User: A tyrosine sits on a helix of acylphosphatase, near a tryptophan, and this patch is the site for a nanobody.

The target sequence is: MSDRSVHVVISGVVQGVGYRAWLSQLADAYELGGWVRNRLTGEVEAVLSGPSEVVAEVLRECHKGPRGARVSSVHVQESRHPVTSPFEVLDTN

The starting nanobody is: QVQLVESGGGLVQAGGSLRLSCAASGFEDGPIVAAWYRQAPGKEREWVAAILTSISYTKYADSVKGRFTISRDNAKNTVYLQMNSLKPEDTAVYYCYVINGDYYWGQGTQVTVSA

A model of the two together, with the target as the first chain:
Amino acid sequence: MSDRSVHVVISGVVQGVGYRAWLSQLADAYELGGWVRNRLTGEVEAVLSGPSEVVAEVLRECHKGPRGARVSSVHVQESRHPVTSPFEVLDTN
Amino acid sequence: QVQLVESGGGLVQAGGSLRLSCAASGFEDGPIVAAWYRQAPGKEREWVAAILTSISYTKYADSVKGRFTISRDNAKNTVYLQMNSLKPEDTAVYYCYVINGDYYWGQGTQVTVSA
């Protein structure tokens, strides 16, 4: 199975609802590499690296998010810079 | 209300087998991830195994790989941990952990492996 790395921008009501913690828990469960952070403009931004089928499924779940989120879009761009575990929560930027 | 009920723990001799169950209720769509953690006395809780339920993708800690198998029965919303070739070092309280829109811990079930 091939590895995949993606850069993700998640828009909607996605800050202040536990999105970063929720995504971090999913990523840790599968030892995905990458990171997540809030953007000052209101989005959640992430990098997800790992087995392609796991990344694809986590991306599908990102459209739902945690219970309090209302996701309007998930923008995905393929990345050539894989990030190894552990998954990190970064400062707001 | 979401509830996780673990069962299947007990006392077993080294080399023996146990199957742990985690019955999940109160989920509309079921868990996205189910996992088992364990905690021995005086140690930190450690991850043991996980399953990404939609595609049945599994991962294991190196210490249990080849001996433990995580699986699920979607019809019953139940996750299992089959533990074979048990060692005294596997003695711990085993916790079920699930993620859906939130994340939840079970209360734990004791596994004791005697020499």

How should I read the comparisons?

Model: All structures and effects on binding here come from computer prediction, with no experiment behind them. Each mutant is compared with the template, the best design so far. Numbering runs sequentially along each chain, without an antibody numbering scheme.

User: What does Y57A do in the nanobody's CDR2?

Model: The modelled interaction gets weaker, so Y57 stays. Alanine removes an aromatic ring, but neither design has a reliable placement on the target, so no lost contact can be blamed.

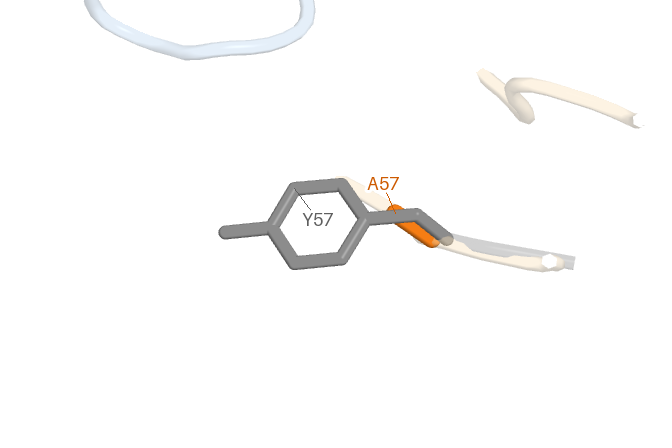
Y57A, with the old binder overlaid on the new pose, the old side chain gray and the new orange; target residues, blue in close-ups, are too distant to appear. Throughout, dashed lines are the polar contacts of just the one model drawn; the text follows the consensus of the predictions, so the two can differ.

User: And lysine there, Y57K?

Model: This also weakens the predicted interaction. A flexible, positive chain replaces the ring, and the pose is still too uncertain to explain the result.

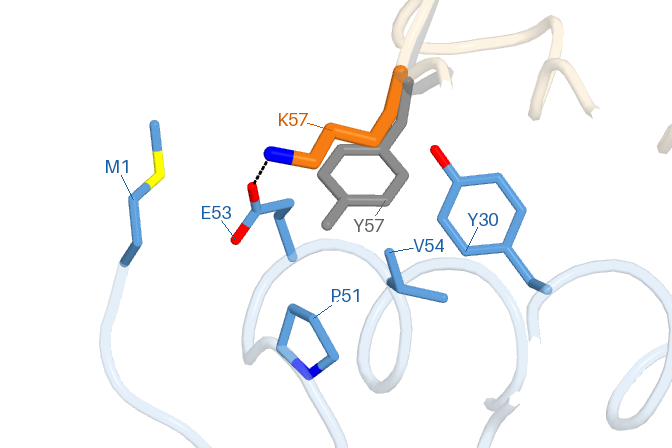
Y57K with target residues Y30, P51, E53 and V54.

User: What about Y57W?

Model: Again the modelled interaction is weaker, and the template keeps tyrosine. A larger aromatic ring is apparently no substitute, though there are no dependable contacts to show why.

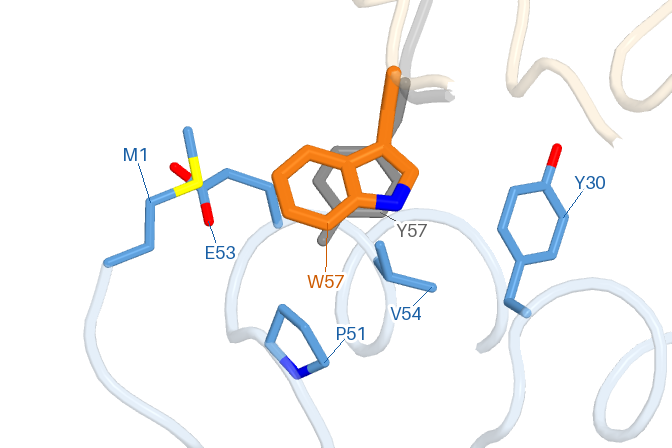
Y57W with target residues Y30, P51, E53 and V54.

User: How does D102N fare in CDR3?

Model: Predicted strength is about the same, and D102 is retained. The change removes a negative charge while preserving shape, and the nanobody's position remains unresolved.

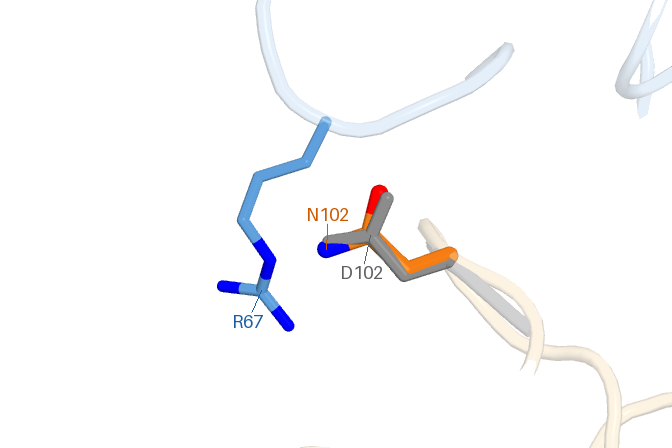
D102N with target R67.

User: What happens with Y97S, at the base of CDR3?

Model: The computed interaction weakens, so the change is dropped. Serine keeps a hydroxyl but has far less reach and bulk. Without a settled pose, I cannot say which matters.

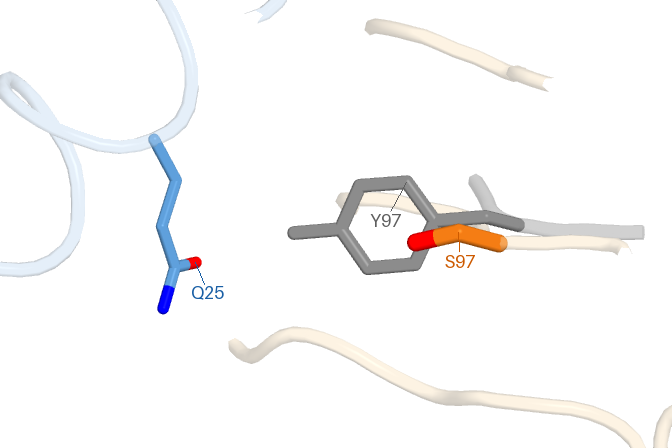
Y97S with target Q25.

User: And N100S, further along that loop?

Model: The modelled interaction gets stronger, and this mutant becomes the template. A credible pose now emerges, with a backbone hydrogen bond linking the nanobody's S100 and target W22. The smaller side chain may let the loop settle against the helix.

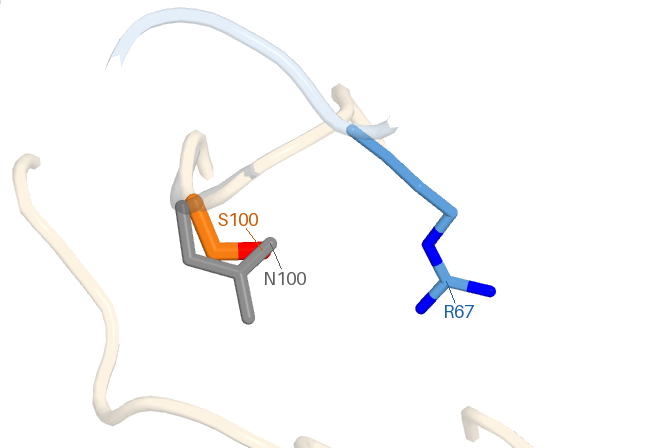
N100S with target R67.

User: What does G101E do next door?

Model: It strengthens the predicted interaction and is carried forward. Glycine already makes a backbone-to-backbone hydrogen bond with R67, in a target loop. Glutamate preserves that bond, lies against the arginine and forms a salt bridge with it, while the nanobody's Y104 gains a hydrogen bond to R67 too. Adding a complementary charge without sacrificing the backbone bond probably explains the gain.

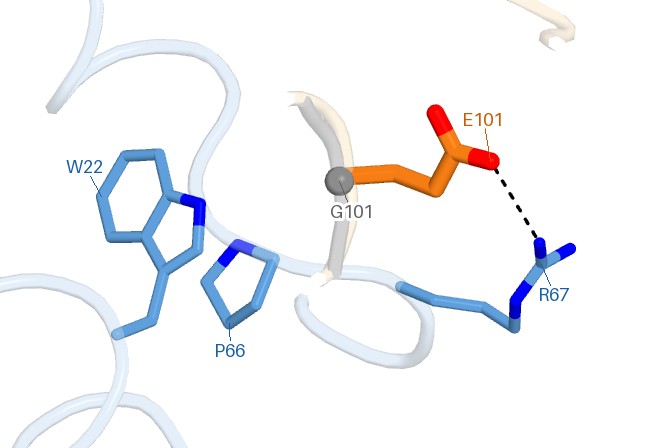
G101E with target residues W22, P66 and R67.

User: What about I32L in CDR1?

Model: The modelled interaction is weaker, so I32 stays. Isoleucine rests against target W22, L26 and E61, whereas leucine reaches only E61. The nanobody's V33 also loses touch with target A29, although its Y57 picks up target P51. Both side chains are hydrophobic and equal in size, which suggests that where the chain branches matters here.

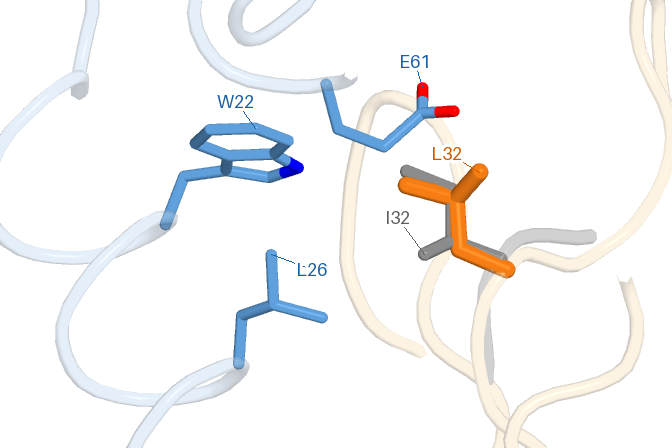
I32L with target residues W22, L26 and E61.

User: How does Y57A behave on the current template?

Model: This time the predicted strength holds roughly steady, and the template is unchanged. Tyrosine lies against target Y30, E53 and V54. Alanine gives up that packing but keeps the backbone hydrogen bond to Y30. The contacts leave it unclear why the loss costs so little.

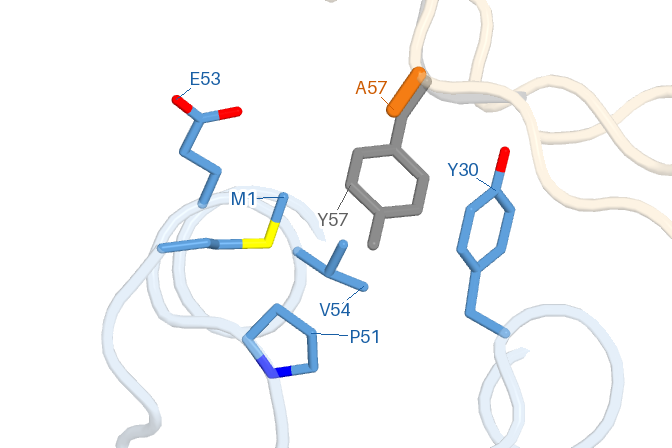
Y57A with target residues Y30, P51, E53 and V54.

User: And Y97I in CDR3?

Model: The modelled interaction gets much weaker, and Y97 is kept. Tyrosine hydrogen-bonds to target Q25, which isoleucine only grazes. Other contacts shift too: the nanobody's K59 stops packing against target Y30 and E31, its W47 gains contacts with target A29 and E31, and its D102 settles against target R67. Since serine also falls short here, the position seems to need both reach and a polar tip.

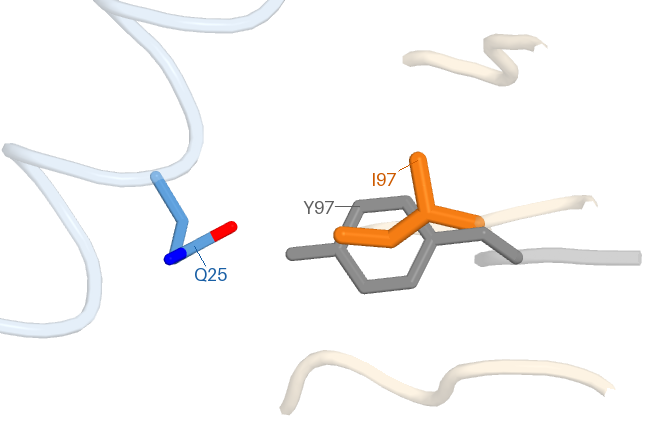
Y97I with target Q25.

User: What does I32K do in CDR1?

Model: The predicted interaction weakens sharply, so the change is discarded. Isoleucine's packing against target W22, L26 and E61 gives way to a complex with no trustworthy pose. Lysine could in principle pair with E61, but like leucine it probably fits poorly, and it brings a charge to a largely hydrophobic spot.

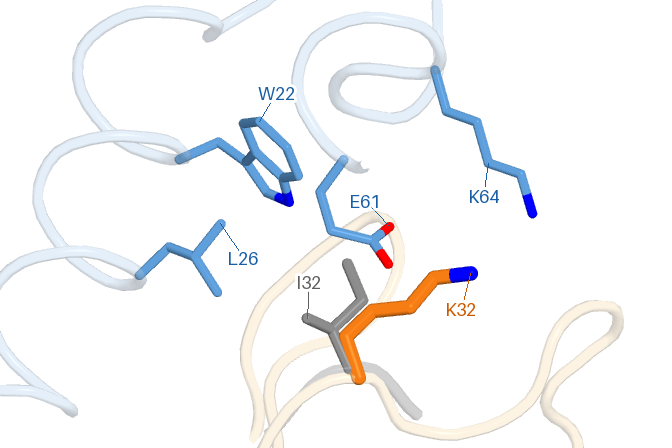
I32K with target residues W22, L26, E61 and K64.

User: What about T53I in CDR2?

Model: A stronger modelled interaction makes this the new template. Neither threonine nor isoleucine touches the target consistently, and the nanobody's V33 loses its packing against target A29. The contacts do not account for the gain, though an effect on loop shape is possible.

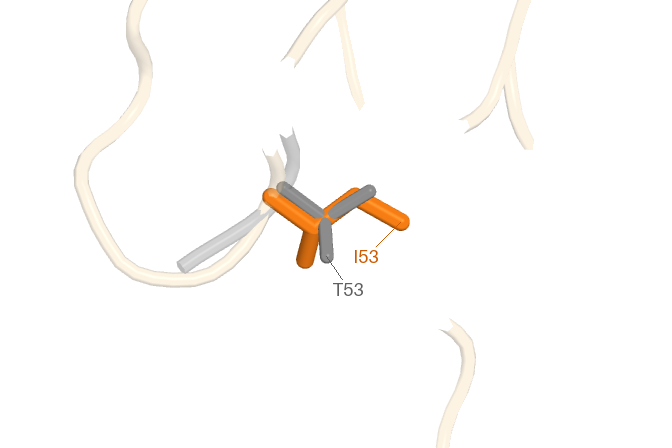
T53I, with no target residue near enough to be drawn.

User: How does E28T turn out in CDR1?

Model: The computed interaction is essentially unchanged, and E28 remains. Glutamate forms a salt bridge with target R67, while threonine makes no lasting contact. That bridge may be dispensable because CDR3 already engages the same arginine.

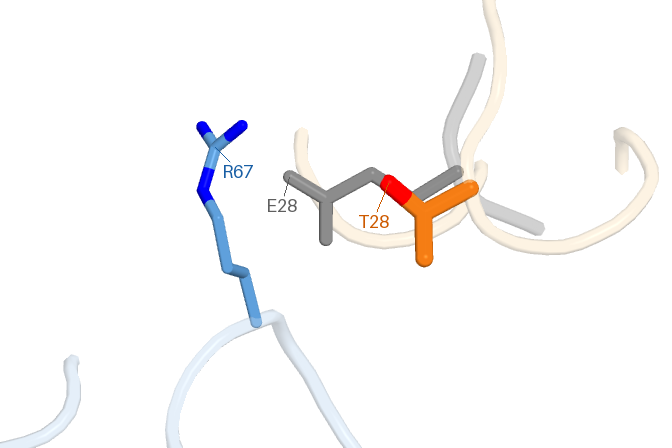
E28T with target R67.

User: And Y103W in CDR3?

Model: The modelled interaction grows stronger, and tryptophan joins the template. Tyrosine packs against target Q25 alone, while the larger ring system spans A21, W22 and Q25. The nanobody's A50 also comes to rest against target Y30. Covering more of the helix face is the likely benefit.

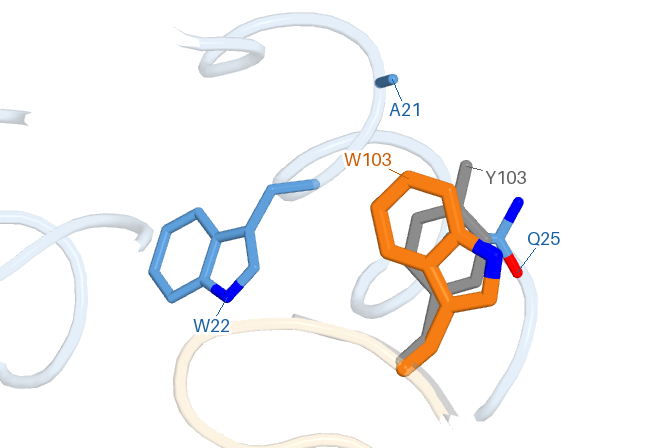
Y103W with target residues A21, W22 and Q25.

User: What does Y57A do in this background?

Model: Here it weakens the predicted interaction, so Y57 stays. The backbone hydrogen bond to target Y30 survives, but packing against Y30, P51, E53 and V54 disappears. New contacts from the nanobody's V33 to target L26, and from its W47 to target E31, apparently do not compensate. With alanine tolerated on one template and costly on others, the ring's value seems to depend on the rest of the design.

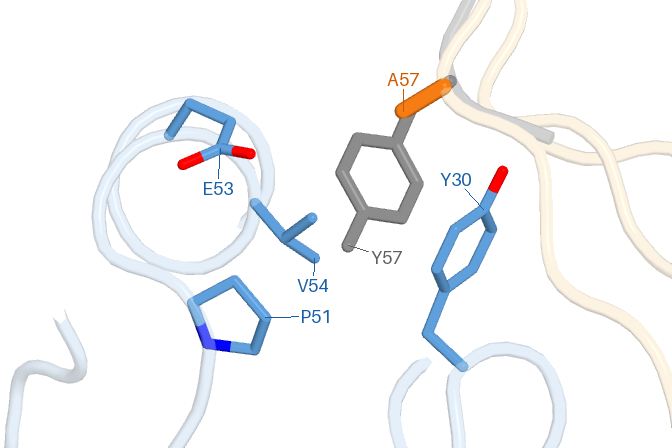
Y57A with target residues Y30, P51, E53 and V54.

User: What about G30E in the nanobody's CDR1?

Model: It makes little difference to the modelled interaction and is not adopted. Neither glycine nor glutamate holds a contact with the target, so the added charge has no evident partner. The nanobody's A50 gains a backbone hydrogen bond to target Y30, with no clear benefit.

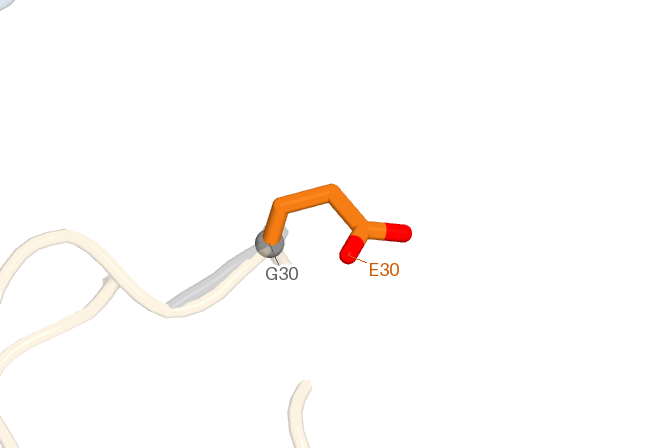
G30E, with no target residue within drawing range.

User: Which design comes out best overall?

Model: The one carrying T53I, N100S, G101E and Y103W. Its modelled interaction is far stronger than the starting design's, and its interface is predicted with confidence.

Its sequence is: QVQLVESGGGLVQAGGSLRLSCAASGFEDGPIVAAWYRQAPGKEREWVAAILISISYTKYADSVKGRFTISRDNAKNTVYLQMNSLKPEDTAVYYCYVISEDWYWGQGTQVTVSA

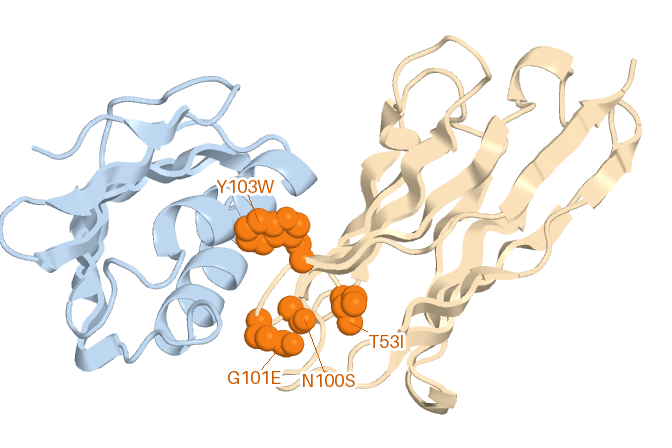
The whole final complex, with the target pale blue, the nanobody pale orange and the side chains that differ from the start as orange spheres.

User: So what does this target want from a binder?

Model: The predictions favor covering the helix that runs through target W22, Q25, L26 and Y30 with well-fitted side chains. On the nanobody, that means isoleucine at 32 against W22 and L26, a broad tryptophan at 103 across A21, W22 and Q25, and tyrosine at 97 to hydrogen-bond with Q25. A small serine at 100 suits the backbone bond near W22.

Target Y30 is surrounded mainly by CDR2, through backbone hydrogen bonds involving the nanobody's I51, L52 and Y57 and packing from its A50, L52 and Y57. Tyrosine is the safest choice at 57, and isoleucine is favored at 53 for reasons the contacts do not reveal.

Target R67 draws acidic partners, with glutamate at nanobody position 101 the best supported. The nanobody's E28 and D102 also pair with it, though E28 looks replaceable and D102 is varied only before a pose emerges. Further salt bridges join nanobody D29 to target K64 and nanobody K59 to target E31, but no mutant probes them directly.

The predictions argue against leucine or lysine at 32, serine or isoleucine at 97, and giving up the tyrosine at 57. They show no reward for a charge without a partner, as at nanobody position 30.